Designing a minibinder against a TetR-type protein

The target is an HTH tetR-type domain-containing protein from Actinomycetes.

Target sequence: MLCGMGNREDLLAGAKRCLIERGWARTTVRDIASAAGVSHAAIGYHFGSKDALLTQALVQAVDELGDELASRAPADKPEERWQALIDSFTTHRALWVAQLEAAVQAQRSPEVRAHLAEGQRQGREGLGGSVPLALLTGLMLQWLVDPEHAPSGADVTHELRSLGNGI

Starting binder: SEEAEERRLEKAREELRRMAKEIREMAESGADPDEVFEEFRRRRREFRKDNARNPDADDLYFYGGLALLVFLALLFYQ

Predicted starting complex, target first:
């Protein structure tokens, strides 16, 4: 392993830590390099840019959250599965804030936009629609603004049944 | 070569699209969500093994947090 040059995985791990601890907007190249224990030139070498690295780290962390949620929530209790997702807005708050920040960065960065757009395409084309993604985003925003009154898993389950009967 | 790498990436994209559609079809057929997610995990491991030497395929795999997307889709097919 070359000194400081072969640590693509270390950079990803450092970037995930930075997203969780600082959020996207406050994370610098120096922060990531420090967290990863490598020179900051390694970011350009392995990923091309800070934005590319942060996008990949964010997507990995969101993927890991999906695995965690599936392991914790029983399949036969849909209210509890919804509640596990909603609880993640608290337990993984920094990750969800970073998701919003990434969408803002997409306005300035074609690279970030391309990554986020491909993820949305995966949800739309492969997994059956834009409505689940829209609901996730809407619930997250309600929680971030007004967590005291944001819907519970039971609220969401009940409301979806009511909407399905009218749609 | 660059052409060979592009072909491998395109094949990887097609593989991911097919995996997502097949997982969705299992969910729509009424399969147990836990079993569907385990099948997704099995296919994810196979994809990673088949593409282990291509770091660009890792980027493609993680678009949108695919495991979260599968979890979310399964909330609607119960």
């Amino acid at each position: 392993m070359l000194c400081g040059m072969g640590n693509r995985e270390d950079l990803l791990a450092g970037a995930k830590r930075c997203l969780i601890e600082r959020g996207w907007a406050r994370t610098t190249v120096r922060d990531i390099a420090s967290a990863a224990g490598v020179s900051h030139a390694a970011i350009g070498y392995h990923f091309g840019s800070k934005d590319a690295l942060l996008t990949q780290a964010l997507v990995q962390a969101v993927d890991e959250l999906g695995d965690e949620l599936a392991s914790r929530a029983p399949a036969d209790k849909p209210e509890e599965r919804w509640q596990a997702l909603i609880d993640s807005f608290t337990t993984h708050r920094a990750l969800w804030v970073a998701q919003l920040e990434a969408a803002v960065q997409a306005q300035r960065s074609p690279e970030v936009r391309a990554h986020l757009a491909e993820g949305q395409r995966q949800g739309r084309e492969g997994l059956g629609g834009s409505v689940p993604l829209a609901l996730l985003t809407g619930l997250m925003l309600q929680w971030l603004v007004d967590p005291e009154h944001a819907p519970s898993g039971a609220d969401v389950t009940h409301e979806l049944r009511s909407l399905g009967n009218g749609i | 070569s660059e052409e060979a790498e592009e072909r491998r990436l395109e094949k990887a994209r097609e593989e991911l699209r097919r995996m997502a559609k097949e997982i969705r079809e299992m969910a729509e057929s009424g399969a147990d969500p836990d079993e569907v997610f385990e099948e997704f995990r099995r296919r994810r491991r196979e994809f990673r093994k088949d593409n282990a030497r291509n770091p660009d395929a890792d980027d493609l795999y993680f678009y949108g947090g695919l495991a979260l997307l599968v979890f979310l889709a399964l909330l609607f097919y119960q």

All structures and outcomes here are computational predictions, not measurements.

Trial 1. Does the D59Y/F62L variant lose affinity for the target? Prediction: yes, a great deal. In the starting design, our first baseline, binder loop residue Asp59 forms a salt bridge with target Arg8 and a hydrogen bond to Gln56, while binder Phe62 rests on target Val59. Tyrosine gives up the charge and leucine the ring. The variant has no reliable placement on the target, so neither replacement can be singled out.

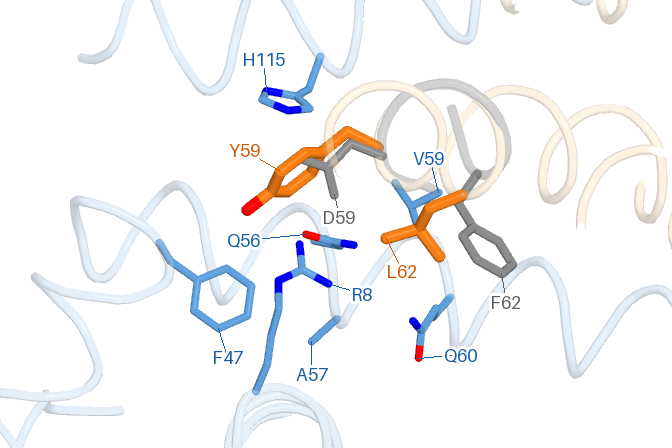
D59Y and F62L overlaid on the baseline pose near target Arg8, Gln56 and Val59, with old side chains gray, new ones orange and target residues blue. Throughout, dashed lines are the polar contacts of just the one model drawn; the text follows the consensus of the predictions, so the two can differ.

Trial 2. Quick question: does R48Y/V70L/Q78F make the binder bind better? Prediction: no, it binds far worse. Binder Arg48, on helix 2, only grazes target Asp63. Val70, on helix 3, sits against target Leu127, and the binder's terminal Gln78 meets target Pro78. Extra bulk at the latter two positions may crowd the fit, but no dependable pose emerges to show it.

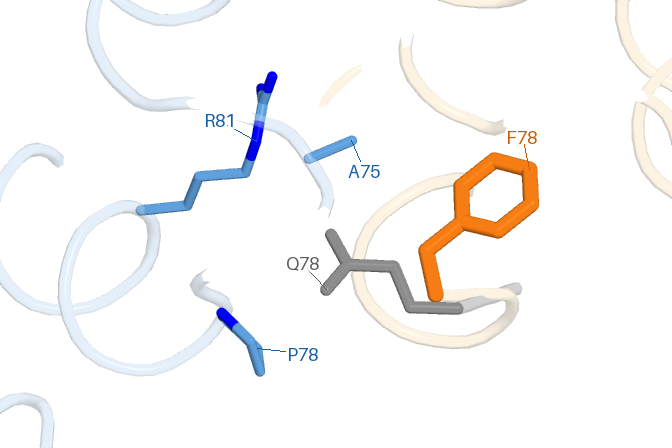
Q78F beside target Ala75, Pro78 and Arg81.

Trial 3. True or false: F37R/L72Y/Q78I weakens the binder. Prediction: true, it becomes much weaker. Binder Phe37 on helix 2 covers target Asp67 and Ala70, Leu72 on helix 3 contacts target Pro132 and Leu136, and Gln78 touches target Pro78. The variant cannot be placed with confidence. Plausibly, a charge at 37 and a larger, polar-tipped ring at 72 are poor substitutes for hydrophobic packing.

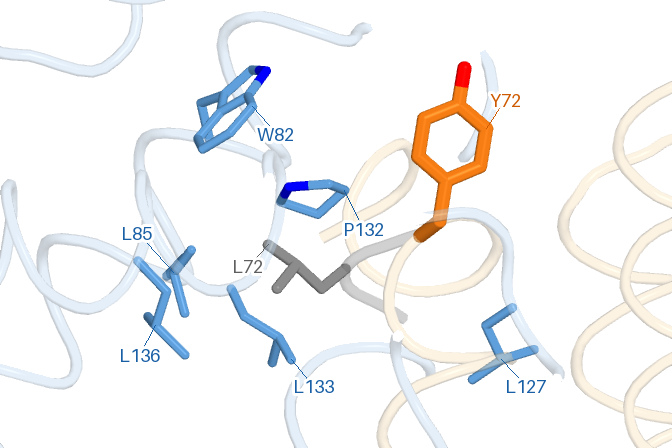
L72Y overlaid on the baseline pose among target Trp82, Leu127, Pro132 and Leu136.

Trial 4. Does F62S/A67S/F71Y cost the binder affinity? Prediction: no, it gains affinity. On binder helix 3, Ser67 keeps alanine's backbone hydrogen bond to target Asp63 and adds hydrogen bonds to Asp63 and Asp67. Binder Tyr71 retains phenylalanine's packing on target Leu69, Ala70 and Arg81, and adds a hydrogen bond to the Arg81 backbone. The two well-placed hydroxyls probably outweigh reduced contact with target Val59 at binder position 62, and the separation of binder Leu68 and Leu72 from target Trp96 and Leu136, respectively. This variant becomes the baseline.

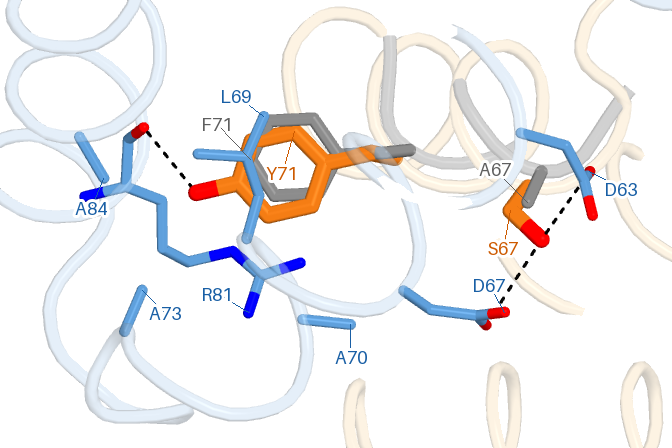
A67S and F71Y with target Asp63, Asp67, Leu69, Ala70 and Arg81.

Trial 5. Does P33D/L75K improve binding? Prediction: no, binding falls sharply. Binder Asp33, on helix 2, keeps proline's contact with target Ala75 and gains a salt bridge to Arg81. However, binder Leu75 on helix 3 packs against target Arg81, Trp82 and Leu85, whereas lysine finds no lasting contact, and the binder adopts a different pose. A charge in that largely greasy patch is the likelier culprit.

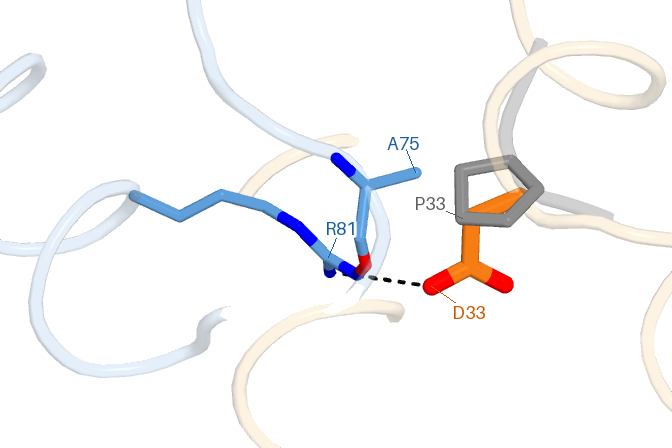
P33D next to target Ala75 and Arg81.

Trial 6. True or false: G65Y/L69I makes a weaker binder. Prediction: false, it becomes stronger. Gly65, at the start of binder helix 3, hardly reaches the target, while tyrosine lies against target Val59, Val62 and Gly119. Binder Ile69 keeps leucine's contacts with target Gly123 and Leu127 and adds Gln122 and Gly126. Glycines leave room on a helix surface, and these side chains appear to fill it. Both replacements join the baseline.

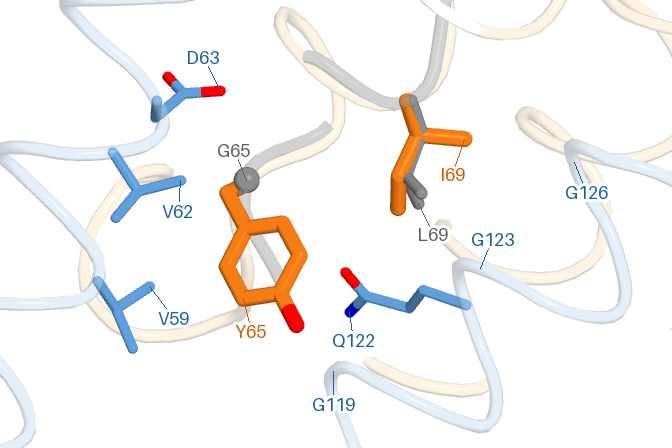
G65Y and L69I against target Val59, Val62, Gly119, Gln122, Gly123 and Gly126.

Trial 7. Does the R44G/Y65F variant lose affinity? Prediction: yes, heavily. Binder Arg44, on helix 2, forms a salt bridge with target Asp67. Glycine removes it and may loosen the helix. Phe65 keeps the ring that lay on target Val59, Val62 and Gly119 but lacks the hydroxyl. No convincing pose remains, and either loss could contribute.

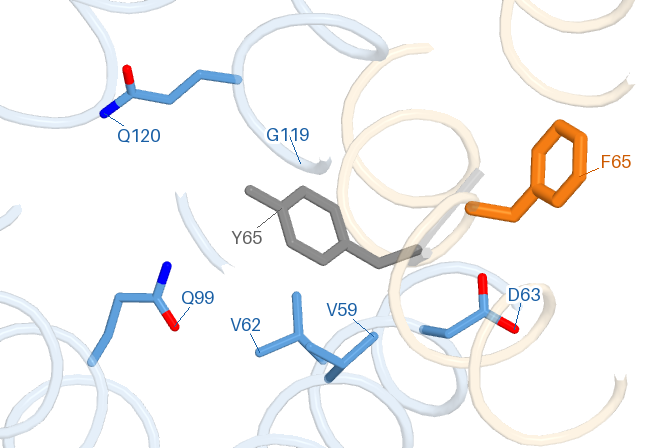
Y65F overlaid on the baseline pose near target Val59, Val62, Gln99 and Gly119.

Trial 8. Quick question: does R17N/L74V strengthen binding? Prediction: no, binding stays about the same. Binder Arg17, on helix 1, forms a salt bridge with target Glu118 and touches Arg121, Gln122 and Glu125. Asparagine keeps only the Glu125 contact. Losing the bridge may be offset by relief from the like charge of target Arg121. On binder helix 3, Val74 meets target Arg81 a little more closely than leucine does. The baseline stands.

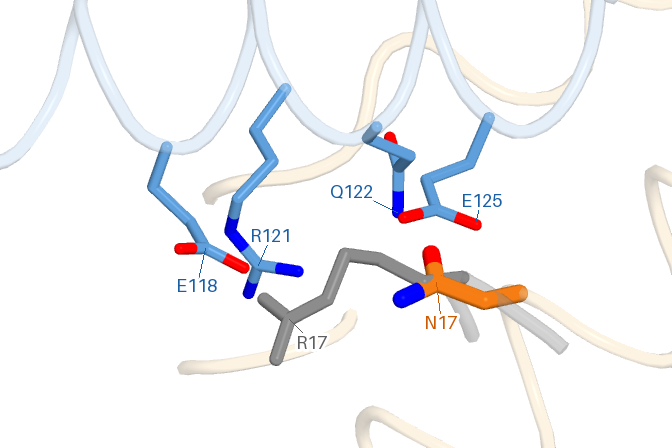
R17N facing target Glu118, Arg121, Gln122 and Glu125.

Trial 9. True or false: A20R/D59N/Y61R weakens binding. Prediction: true, it becomes weaker. On binder helix 1, Arg20 turns alanine's glancing contacts into packing on target Gln122 and a salt bridge with Glu125. Meanwhile, binder Arg13 and Arg17 both lose target Glu118, so the new bridge may come at its neighbors' expense. In the binder loop, neither Asp59 nor Asn59 holds a contact, and Arg61 loses tyrosine's light touch on target Val59 and Gln60.

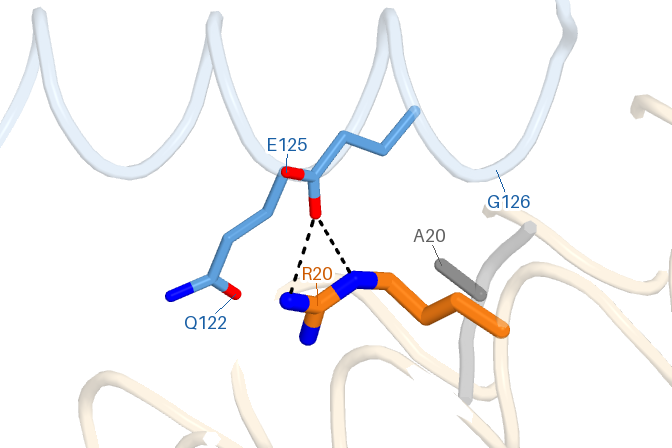
A20R beside target Gln122, Glu125 and Gly126.

Trial 10. Does K21E/R24P/Y61Q lower affinity? Prediction: yes, affinity is lost. Binder Arg24, on helix 1, hydrogen-bonds to the backbone of target Glu125 and lies along Gly126, Leu127 and Gly128. Proline keeps only Gly126 and may distort the helix. Replacing binder Lys21 with glutamate puts a negative charge near target Glu125, which probably adds repulsion. Binder Gln61, like tyrosine, only skims the target.

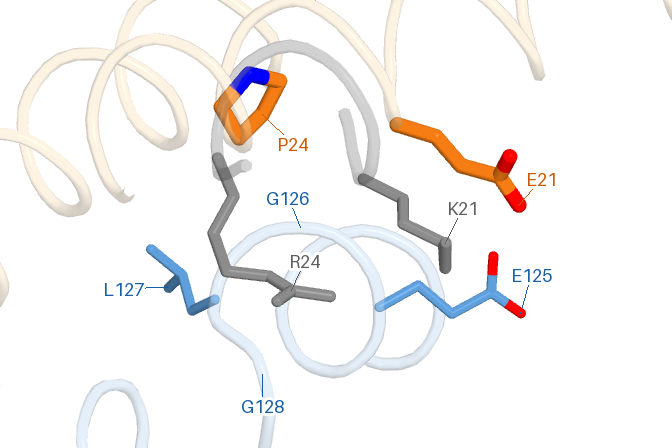
K21E and R24P near target Glu125, Gly126, Leu127 and Gly128.

Trial 11. Does Y65W/S67R/L68Q make the binder bind better? Prediction: no, it binds far worse, with no trustworthy pose. All three positions are on binder helix 3. Tryptophan enlarges the ring lying on target Val59, Val62 and Gly119, and glutamine makes the contact with target Val62 and Gly66 polar. Arginine could complement target Asp63 and Asp67 in charge, but may be too long for serine's snug spot.

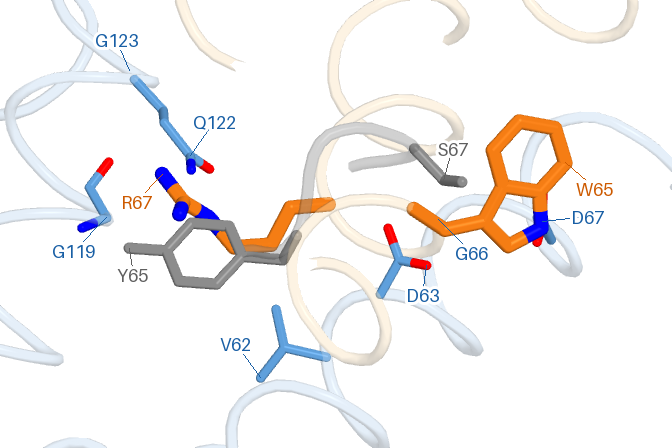
Y65W and S67R overlaid on the baseline pose near target Val62, Asp63, Asp67 and Gly119.

Trial 12. True or false: Y61F/S67A/L74E makes a weaker binder. Prediction: true, by a wide margin. The binder settles into another pose. Its Ala67 meets target Leu133, leaving serine's partners Asp63 and Asp67. Binder position 74 moves from the edge of target Arg81 to Leu160, and Phe61 brushes target Asp63 instead of Val59 and Gln60. Since the starting design docks with Ala67, losing that hydroxyl probably isn't the whole explanation.

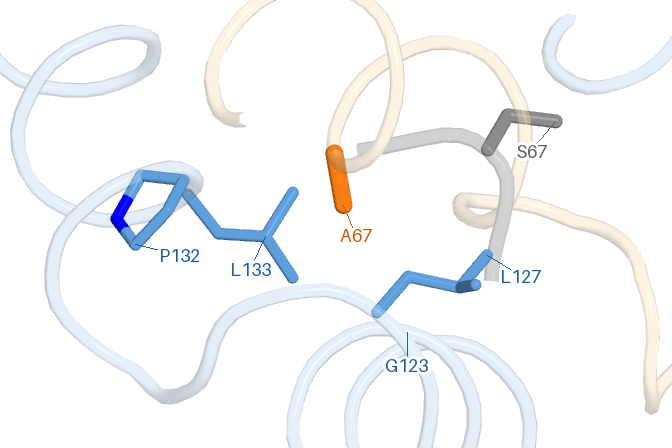
S67A with the two binders superimposed, near target Gly123, Leu127, Pro132 and Leu133.

Trial 13. Does the Y63H/S67N/I69Y variant lose affinity? Prediction: yes, a large amount. In the baseline, binder loop residue Tyr63 makes a backbone hydrogen bond to target Gln122, Ser67 bonds to target Asp63 and Asp67, and Ile69 lies across target Gln122, Gly123, Gly126 and Leu127. None of the replacements holds a contact. The pose shifts and binder Arg44 loses its salt bridge, perhaps because larger residues at 67 and 69 push helix 3 outward.

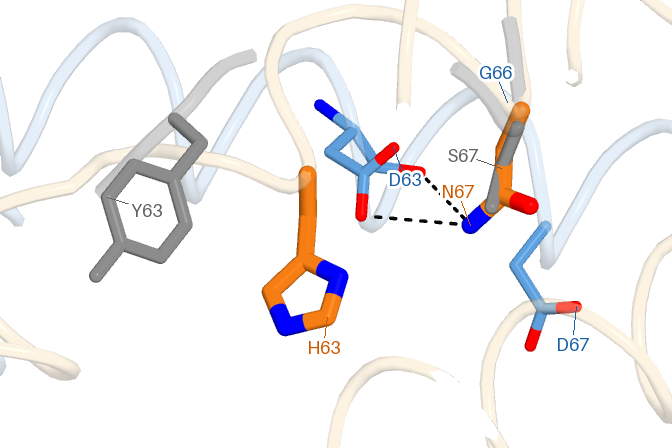
S67N and Y63H, shown with target Asp63, Gly66 and Asp67.

Trial 14. Quick question: does E14A/Y61K/G64S improve binding? Prediction: yes, binding goes up. In the binder loop, Lys61 packs against target Gln60, which tyrosine only grazes. Binder Ser64 skims target Val59, Asp63 and Gln122 just as glycine does, and position 14 on binder helix 1 has no stable contact either way. The contacts explain little here, though added positive charge may suit this acidic surface. The variant becomes the baseline.

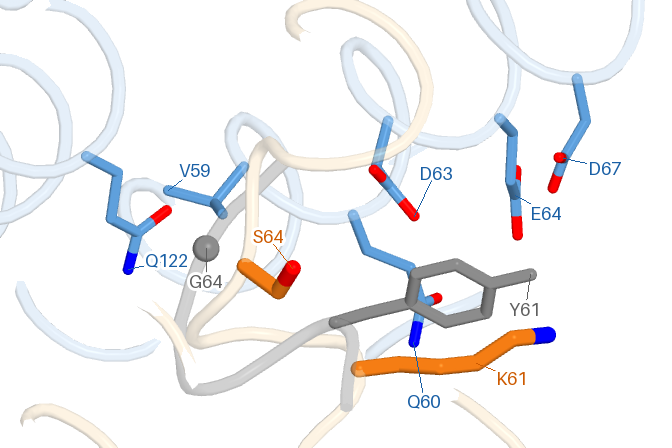
Y61K and G64S near target Val59, Gln60, Asp63, Glu64 and Gln122.

Trial 15. True or false: R13L/L74V weakens the binder. Prediction: false; its binding barely shifts. Leu13 on binder helix 1 rests on target Glu118 as arginine does, suggesting that this contact needs no charge. Binder Val74, like leucine, just reaches target Arg81. A salt bridge from binder Asp59 to target Arg8 reappears without clear benefit, and the baseline is unchanged.

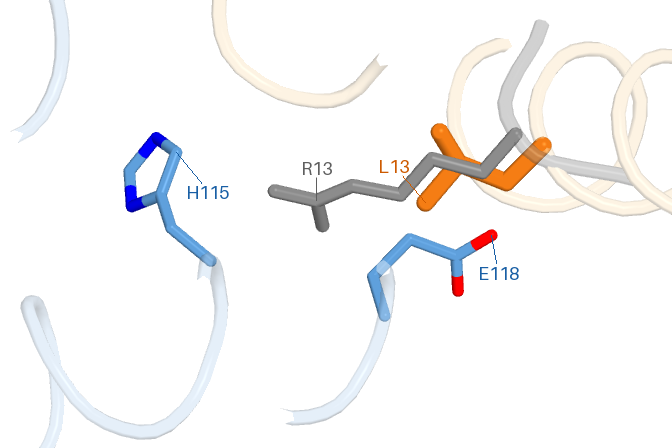
R13L beside target His115 and Glu118.

Trial 16. Does R48Y/I69T/F76L reduce affinity? Prediction: yes, affinity drops. On binder helix 3, Thr69 keeps isoleucine's contacts with target Gly126 and Leu127 but loses Gln122 and Gly123. Binder Leu76 keeps phenylalanine's hold on target Trp82 and Pro132 but misses Leu135. Binder position 48 has no steady partner before or after. Thinner packing probably explains the drop, despite new salt bridges from binder Arg41 and Arg44 to target Asp67 and Asp63.

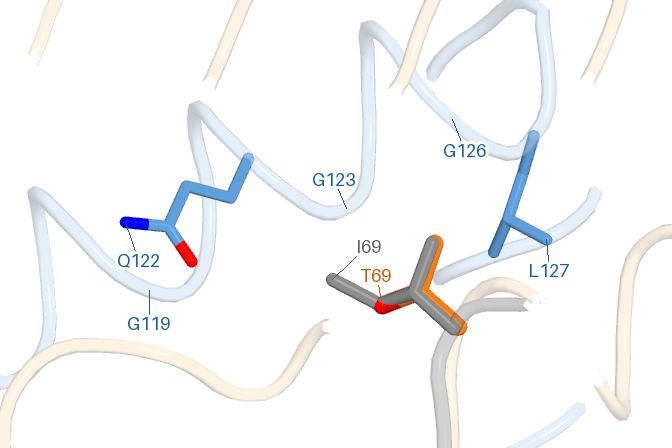
I69T against target Gln122, Gly123, Gly126 and Leu127.

Trial 17. Does R24W/L66I/S67N make binding stronger? Prediction: no, it is far weaker, and no confident placement is found. Tryptophan replaces the binder arginine that bonds to the backbone of target Glu125. Isoleucine adds branching where binder Leu66 packs on target Gln122 and its backbone bonds to target Asp63. Asn67 again enlarges the binder residue beside target Asp63 and Asp67, making it a suspect, though it is never tested alone.

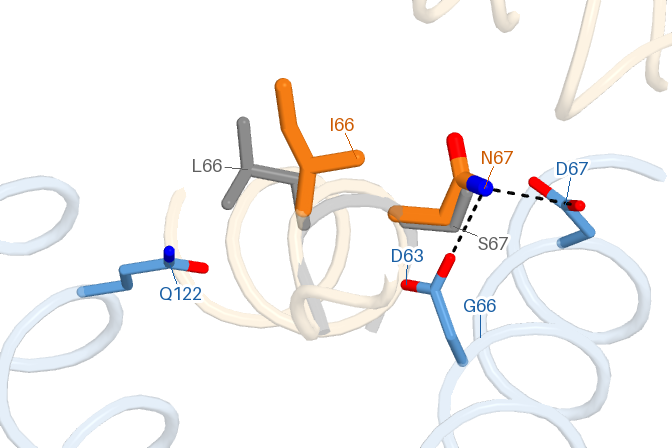
L66I and S67N near target Asp63, Gly66, Asp67 and Gln122.

Trial 18. True or false: R17L/L68A/L75W makes a weaker binder. Prediction: true, much weaker, with no reliable pose. Binder Leu17 cannot bridge to target Glu118, but trial 8 tolerates that loss, so suspicion falls on helix 3. There, alanine shortens the leucine resting on target Val62 and Gly66, while tryptophan may overfill the space beside target Arg81, Trp82 and Leu85.

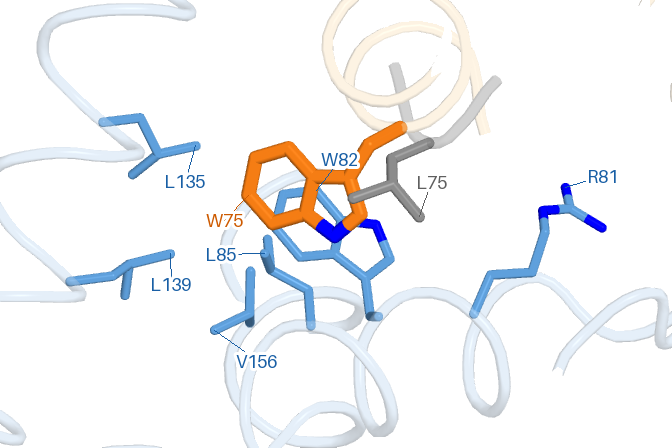
L75W overlaid on the baseline pose among target Arg81, Trp82, Leu85 and Leu135.

The best design is the trial 14 variant, carrying E14A/Y61K/F62S/G64S/G65Y/A67S/L69I/F71Y. It is predicted to bind far better than the starting design, with a confidently modelled interface.

Final binder: SEEAEERRLEKARAELRRMAKEIREMAESGADPDEVFEEFRRRRREFRKDNARNPDADDLKSYSYLSLIVYLALLFYQ

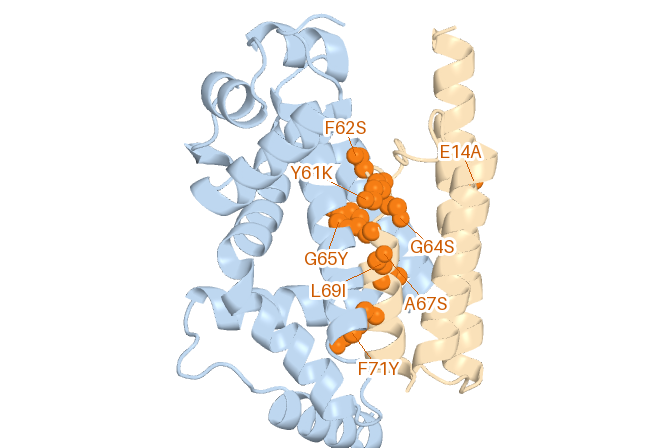
The final complex, with the target pale blue, the binder pale orange and side chains that differ from the start as orange spheres.

So what does this target want? Replacements always come in groups here, so individual preferences are inferences, but the predictions favor a closely fitted binder helix 3. They favor tyrosine at binder position 65, covering target Val59, Val62 and Gly119 and, in the final model, hydrogen-bonding to Gln99. Position 67 suits a small serine beside target Asp63 and Asp67, and position 71 a tyrosine that reaches the backbone of target Arg81. Binder Leu66, Leu68, Ile69, Leu72, Leu75 and Phe76 supply hydrophobic packing, with the last two against target Trp82.

Around that helix, the predictions favor keeping binder Arg24 by the backbone of target Glu125, Phe37 on target Ala70, Arg44 paired with target Asp67, and Lys61 against target Gln60. Binder positions 13, 17 and 74 show some tolerance. The models argue against larger residues at 67, charged or polar substitutes for the packing leucines, marked size changes along the helix 3 contact face, and trading established contacts for a new salt bridge.